Side-chain swaps in a minibinder against a bacterial metallopeptidase

A proline, the residue whose side chain closes into a ring on its own backbone, sat in a loop of the target just after a tyrosine and a leucine. That loop, an exposed strand and a neighbouring helix made up most of the binding site on this metallopeptidase family protein, shown here as a sequence that may be only one domain.

Target: MLVTFERHVERALATLPPDLARTLENLAILVEDENPEEPDLFGLFEEQEYLPATITIYRLPLVESFPDPEELEREIRITVLHEVAHYFGIDEDRLTELGYE

Starting binder, 71 residues: QEPLTPEEEELLRLFREDPRAFFRALRRIPPTLREQLKVIRKVAEYAGVRRWIVIKKENGEFELVYAEVAQ

In silico complex, binder last:
Amino acid sequence: MLVTFERHVERALATLPPDLARTLENLAILVEDENPEEPDLFGLFEEQEYLPATITIYRLPLVESFPDPEELEREIRITVLHEVAHYFGIDEDRLTELGYE
Amino acid sequence: QEPLTPEEEELLRLFREDPRAFFRALRRIPPTLREQLKVIRKVAEYAGVRRWIVIKKENGEFELVYAEVAQ
Repeated sequence: MLVTFERHVERALATLPPDLARTLENLAILVEDENPEEPDLFGLFEEQEYLPATITIYRLPLVESFPDPEELEREIRITVLHEVAHYFGIDEDRLTELGYE
Repeated sequence: QEPLTPEEEELLRLFREDPRAFFRALRRIPPTLREQLKVIRKVAEYAGVRRWIVIKKENGEFELVYAEVAQ
């Protein structure tokens, strides 16, 4: 039973708390193999003038670090939450207090 | 508000009729991610979509996660 990496990303988004999920808007989630300048990086938030915000999720470092599918999906969810925190300017310590780590 | 080009008008019509077909067509038309994102933002604004999230897969396909129309 094989679940694609993008399916894990989609499931991670679906499990965000409803209050947080309702604050997401106009966002592109990009799945890429790795960041060539930072190959160990799991995620990256980027914002440019007149473009939608993007969160890139890097597949290779995640699957290499978390080969167990349940751990992988949890780590994808953590990565998404940390990058969403950048998008909304939410302190990562506050995310920990809300029980997301 | 920037006017739509004729190609963007066809993309808007496609989005309103079948959003999945719009995202499939988007892969072929703009050559770069930057241009694809500009088109998504512009078409969503004209269609009255207030909130949207898309995933661009590693194979280059876009998949719509959700969209919400403004009231």

All structures and outcomes here were computed, with no experiment behind them.

The binder's first strand paired with the target's strand, with W52, V54 and K56 making backbone hydrogen bonds along target residues N26 to V31. Its third helix lay against the target loop carrying Y50, L51 and the proline, P52. Each step made one or more swaps in the parent, the best design so far, and was compared with it.

The first step made L37V and E58P, and predicted binding was diminished. The binder's L37, in the third helix, had packed on the target's P52. Its loop residue E58 had made a backbone hydrogen bond to the target's E6 and a salt bridge to R59. The variant could not be placed with confidence. Valine has a shorter reach than leucine and proline lacks a backbone NH, so either swap could have been responsible.

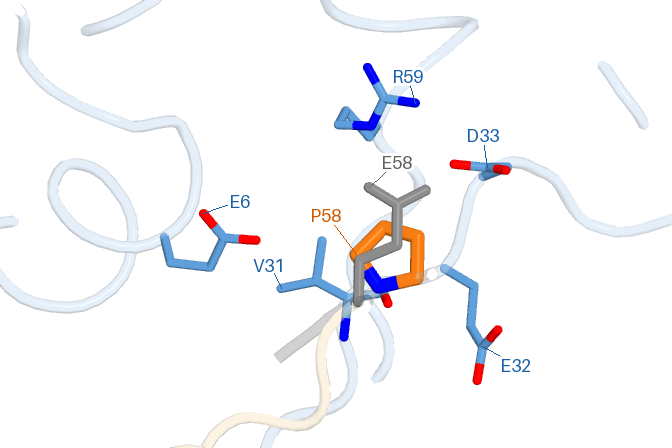
E58P near the target's E6, D33 and R59, with the old side chain in gray, the new one in orange and target residues in blue. Dashes in these pictures mark polar contacts in a single prediction; the text follows the consensus of the predictions, so the two can differ.

Binding under I53N and I55N was predicted to be severely impaired. Both positions lay in the binder's first strand, where I53 had rested on the target's L24, and I55 on E10, L13 and I29. No reliable pose emerged. Asparagine is polar and less suited to strands than isoleucine, so the pair probably weakened both the packing and the strand.

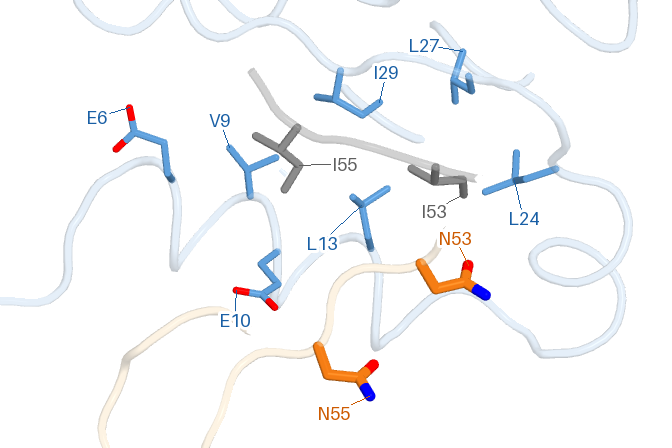
I53N and I55N, laid onto the parent's pose, near the target's E10, L13, L24 and I29.

With R34W and E63T, the binder was expected to bind much worse. Its helix residue R34 had hydrogen bonded to the target's Q48 and packed on L51, while E63, in its second strand, had sat near the like charge of the target's E10. Easing that repulsion should have helped, which cast suspicion on the bulky tryptophan, but the uncertain model could not settle the matter.

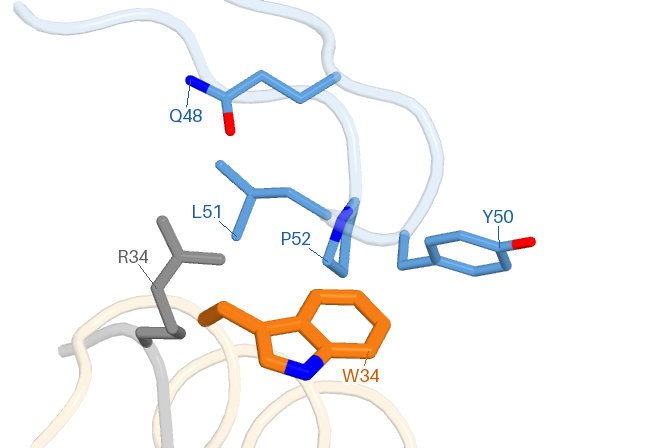
R34W beside the target's Q48, Y50, L51 and P52.

Between the parent and a variant with K38F, R50F and I55Q, the predictions favored the parent by far. The binder's K38 had leaned on the target's L51, and its R50 had only grazed N26. No dependable complex was found. Glutamine again put a polar group at the well-packed position 55, a plausible cause, although the phenylalanines were not ruled out.

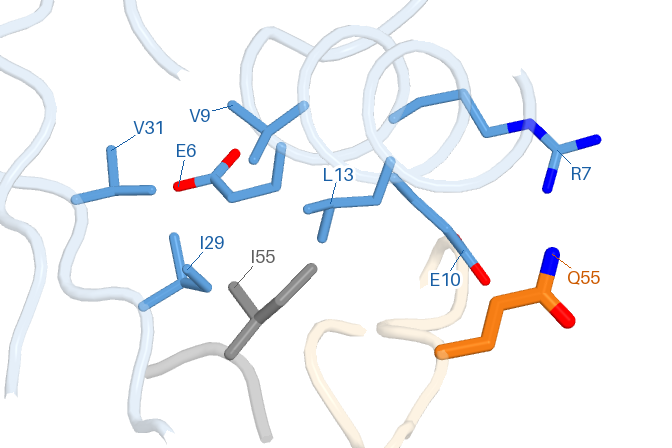
I55Q, laid onto the parent's pose, among the target's V9, E10, L13 and I29.

The next mutant carried L37T and I55E, and its predicted binding was greatly diminished, with no clear placement on the target. Threonine offered less nonpolar surface to the target's P52. Glutamate at binder position 55 would have faced the target's greasy L13 and I29 and its acidic E10, risking both a buried charge and repulsion.

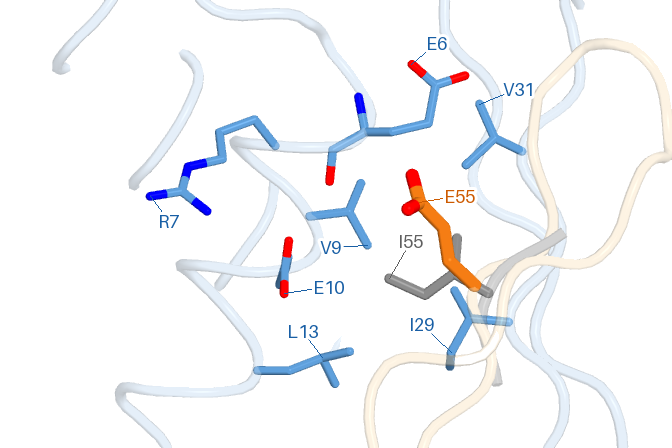
I55E, laid onto the parent's pose, near the target's E6, E10, L13 and I29.

Under R41K alone, computed binding was preserved. The binder's R41, in the third helix, had packed on the target's Y50 and P52 and hydrogen bonded to the backbone of Y50. Lysine lost the bond but kept the packing and added L51, while the binder's R51 gained contact with the target's R22. The bond seemed dispensable, but without a gain the swap was not kept.

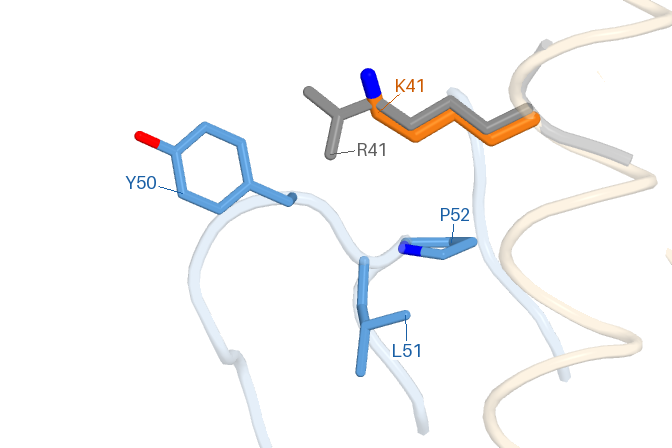
R41K against the target's Y50, L51 and P52.

Given R51L and K57A, the binder was predicted to bind far worse. These positions flanked its pairing strand. R51 had hydrogen bonded to the backbone of the target's R22 and L24 and packed on E25, and K57 had lain against the target's E6. Leucine has no side-chain donor and alanine little reach, so both ends may have loosened, though the pose was too uncertain to show it.

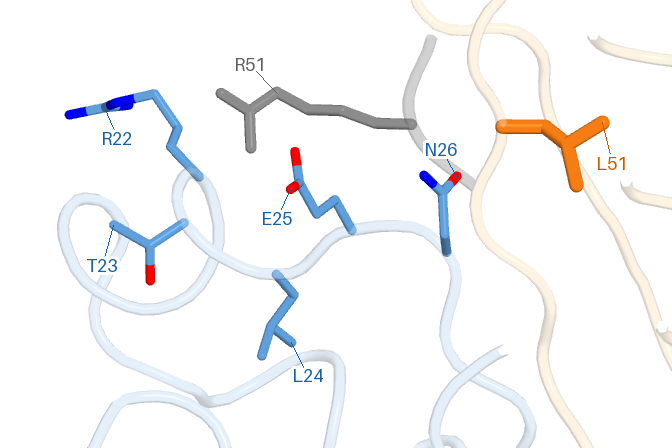
R51L, laid onto the parent's pose, beside the target's R22, L24 and E25.

Of the parent and a variant with R51F and K57E, the better predicted binder was the parent. Again no trustworthy pose appeared. Phenylalanine could not replace the arginine's hydrogen bonds, and glutamate would have brought a negative charge next to the target's E6. Since the same two positions changed together, their effects remained entangled.

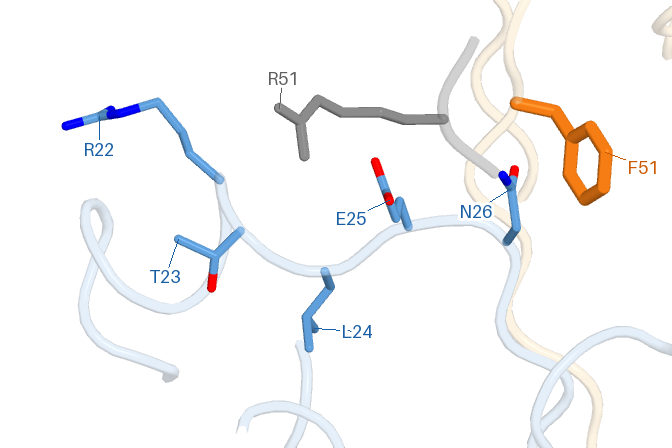
R51F, laid onto the parent's pose, along the target's R22 to N26.

The K38R mutant had its predicted binding preserved. Lysine had packed on the target's L51, whereas arginine merely brushed it, and elsewhere the binder's E58 no longer sat close to the target's E6. Close packing at position 38 appeared to matter little. The parent was retained.

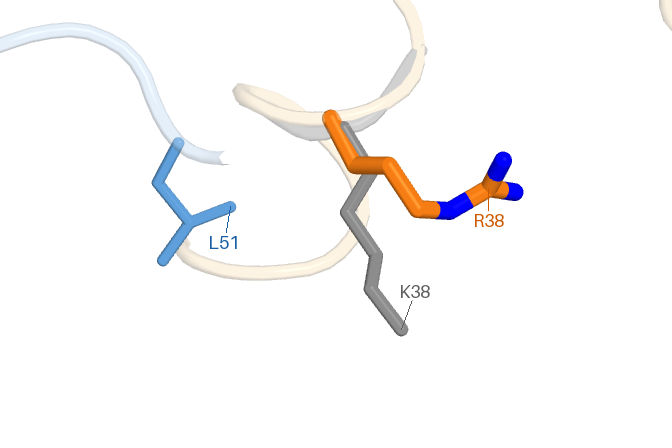
K38R next to the target's L51.

Binding under L37T and E63Q was computed to be badly impaired, and the variant found no convincing position. Glutamine removed the binder's charge near the target's E10 with little change of shape. The likelier cause was therefore threonine, small and partly polar, replacing the leucine on the target's P52, although neither swap was tested alone.

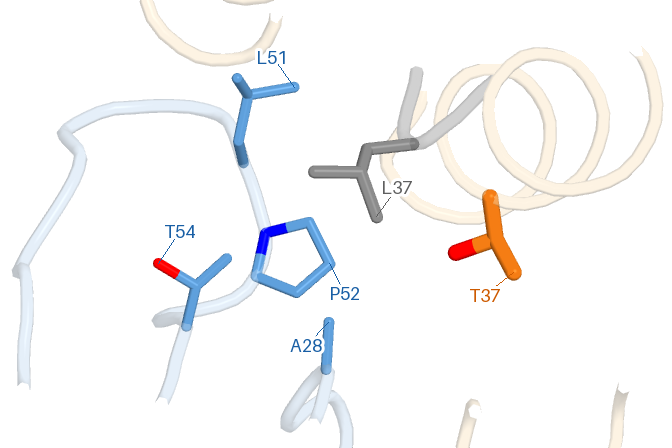
L37T near the target's A28, L51, P52 and T54.

With L37R as the only swap, the binder was expected to bind much worse. Leucine's contact with the target's P52 gave way to a complex that could not be modelled reliably. Here the loss belonged to a single position. A proline ring offers a nonpolar face, and a long, charged side chain was presumably a poor partner for it.

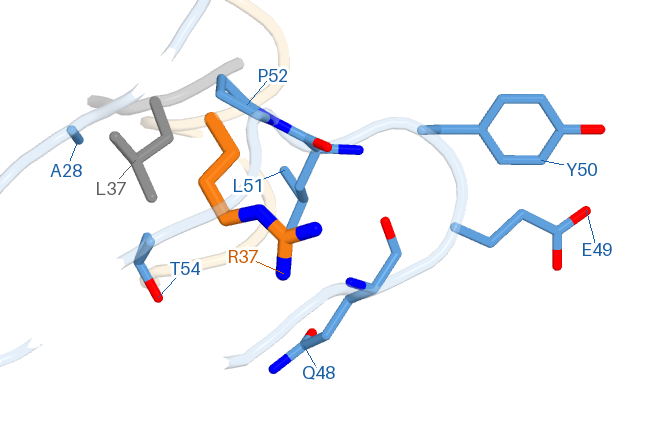
L37R, laid onto the parent's pose, near the target's A28 and Q48 to P52.

Between the parent and a variant with L37W, R41W and I55V, the parent was by far the better predicted binder. The binder's L37 and R41 had both touched the target's P52, and two tryptophans may have crowded it, while valine shortened the reach of position 55 toward the target's helix. With no firm pose the causes stayed mixed, but being hydrophobic was evidently not enough.

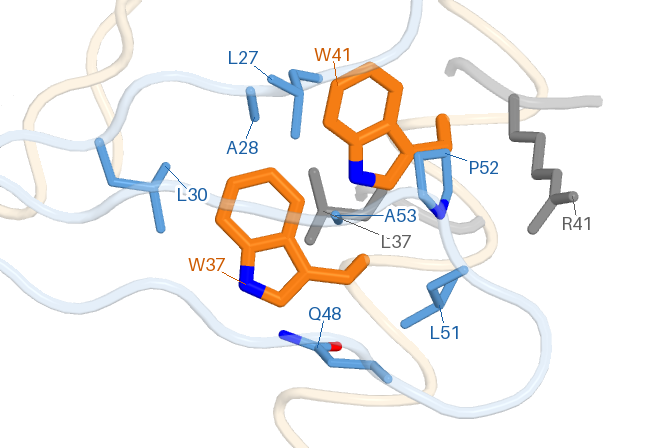
L37W and R41W near the target's L30, Q48, L51 and P52.

The following mutant carried R41A, E58A and Y66W, and predicted binding was enhanced. The binder's A41 touched only the target's P52. A58 kept the backbone hydrogen bond to the target's E6, giving up the salt bridge to R59 but also the like-charge approaches to E6 and D33. Position 66, in the second strand, had no steady target contact before or after, and the binder's W52 rearranged its backbone bonding to N26. Relief of repulsion may have helped, but no swap could be credited separately. This variant became the parent.

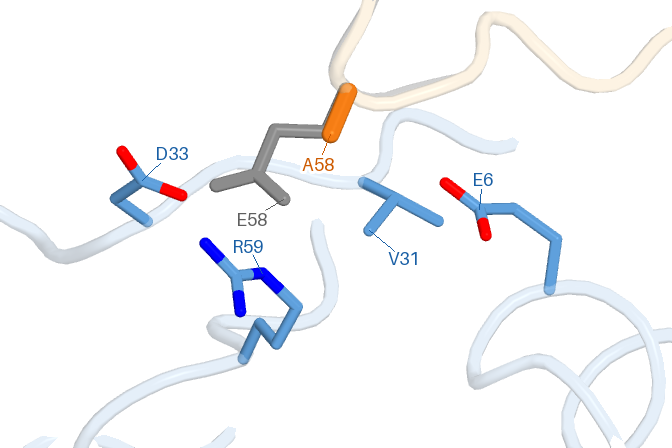
E58A near the target's E6, V31, D33 and R59.

Under P30L, modelled binding was improved. Neither proline nor leucine at this binder loop position made lasting contact with the target, yet the binder's W52 regained the backbone-to-backbone hydrogen bond with the target's N26 that the previous step had lost. The effect was presumably indirect, perhaps through the loop leading into the third helix. The swap was carried forward.

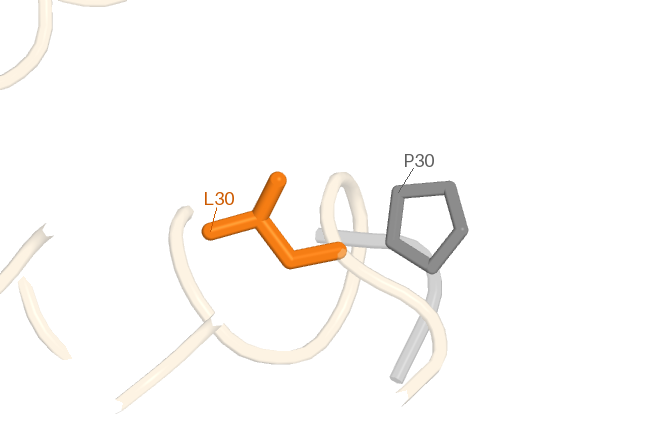
P30L in the binder, with no target residue close enough to be drawn.

With D18S and Q36R, the binder was predicted to bind better. Position 18, in a loop, and position 36, in the third helix, stayed clear of the target. Elsewhere the binder's K56 gained a hydrogen bond to the backbone of the target's V31 and a salt bridge to E32. A more positive binder might suit this acidic target, though the contacts did not reveal how the swaps acted. Both were kept.

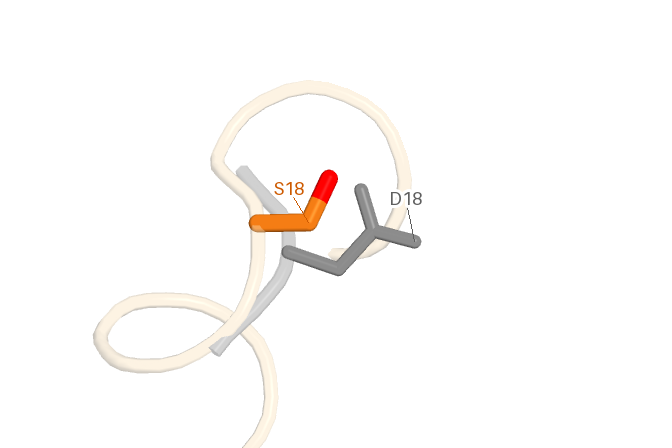
D18S in the binder, with no target residue near enough to be drawn.

Of the parent and a variant with L37Q and R51Q, the parent was predicted to bind far better. The binder's L37 had still been on the target's P52, and its R51 had been bonded to the backbone of R22 and packed on R22 and E25. The variant had no credible pose. Glutamine can still donate hydrogen bonds at position 51 but is a polar substitute for leucine, which made L37Q the stronger suspect.

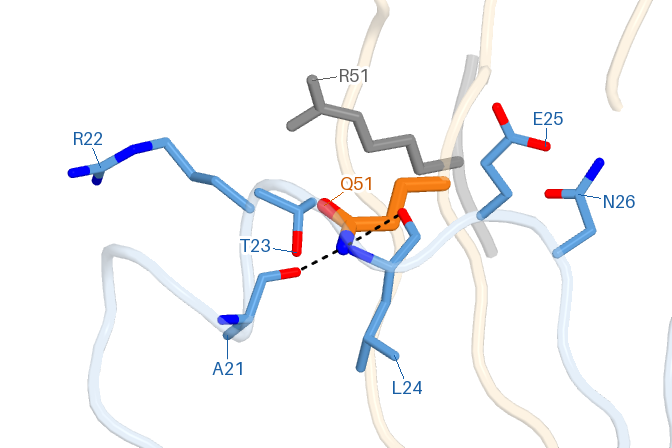
R51Q beside the target's A21 to N26.

In the mutant with K38Y and A44F, predicted binding was enhanced. Both swaps lay in the binder's third helix. Tyrosine only skimmed the target's Y50 and L51, where lysine had packed on L51, and position 44 remained without steady target contact. The binder's R51 gained a backbone hydrogen bond to the target's N26. These small changes did not clearly explain the gain. The pair passed into the parent.

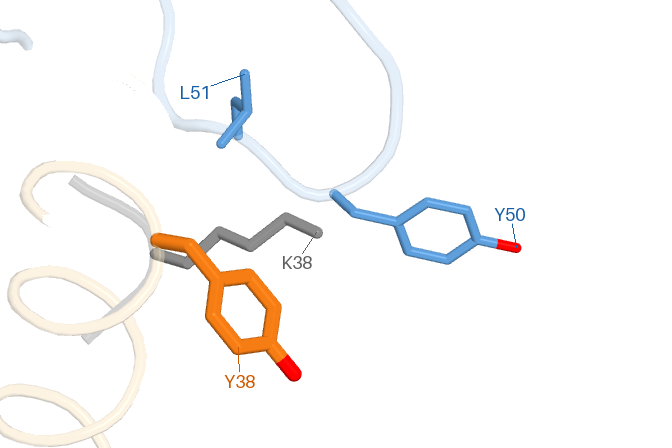
K38Y beside the target's Y50 and L51.

Binding under R50A and R51Q was predicted to be preserved. The binder's A50 grazed the target's N26, as arginine had. Q51 kept the hydrogen bond to the backbone of the target's R22 and shed the like-charge approach to it, but lost the packing on R22 and E25 and the bond to N26. Arginine was thus not essential here, which further implicated L37Q in the earlier pair. The parent stayed unchanged.

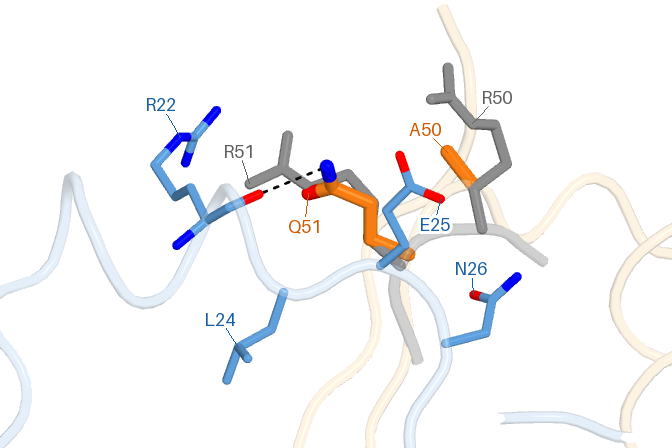
R50A and R51Q near the target's R22, L24, E25 and N26.

With L33M and R34Q, the binder was expected to bind about equally well. Methionine packed on the target's L30 as leucine had, and glutamine reproduced arginine's hydrogen bond to Q48 and its packing on L51. The binder's A41 also regained contact with the target's P52. Position 34 seemed to need a flexible hydrogen-bonding group more than a charge. Neither swap was adopted.

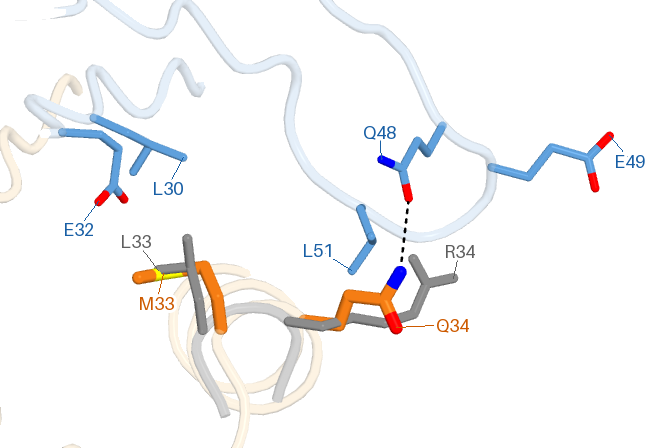
L33M and R34Q near the target's L30, Q48 and L51.

The best design overall carried D18S, P30L, Q36R, K38Y, R41A, A44F, E58A and Y66W. It was predicted to bind far better than the start, with a confidently modelled interface.

Final binder: QEPLTPEEEELLRLFRESPRAFFRALRRILPTLRERLYVIAKVFEYAGVRRWIVIKKANGEFELVWAEVAQ

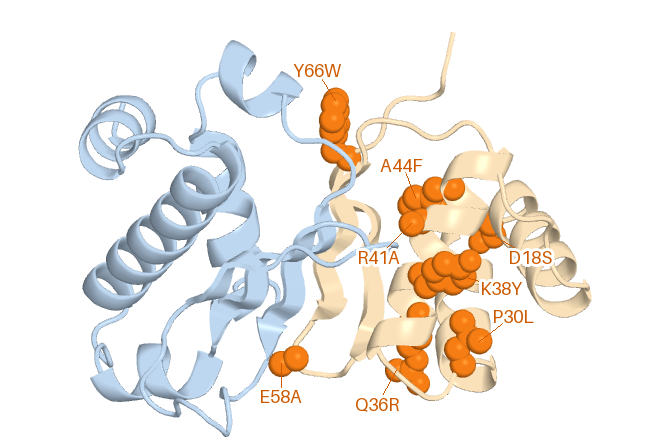
The final complex, with the target in pale blue, the binder in pale orange and side chains that differ from the start as orange spheres.

The predictions favored a binder whose W52, V54 and K56 paired with the target's exposed strand, with K56 also reaching the target's E32. They favored isoleucine at binder positions 53 and 55, which finally rested on the target's L24 and on E6, V9, I29 and V31, respectively. Leucine at binder position 37 covered the target's L30 and P52. Every variant altering one of these three hydrophobic residues fared worse, though only L37R was tested alone.

Around that core, the models accepted leucine or methionine at binder position 33, and arginine or glutamine at 34 and 51, where the side chains hydrogen bonded to the target's Q48 and the backbone of R22. Positions 38 and 41 were more permissive, and the gains came from swaps at the rim or away from the interface. The predictions argued against polar or charged groups at 37, 53 and 55 and, less firmly, against tryptophans crowding the target's proline loop, nonpolar residues at 51, and proline or acidic side chains facing the target's E6.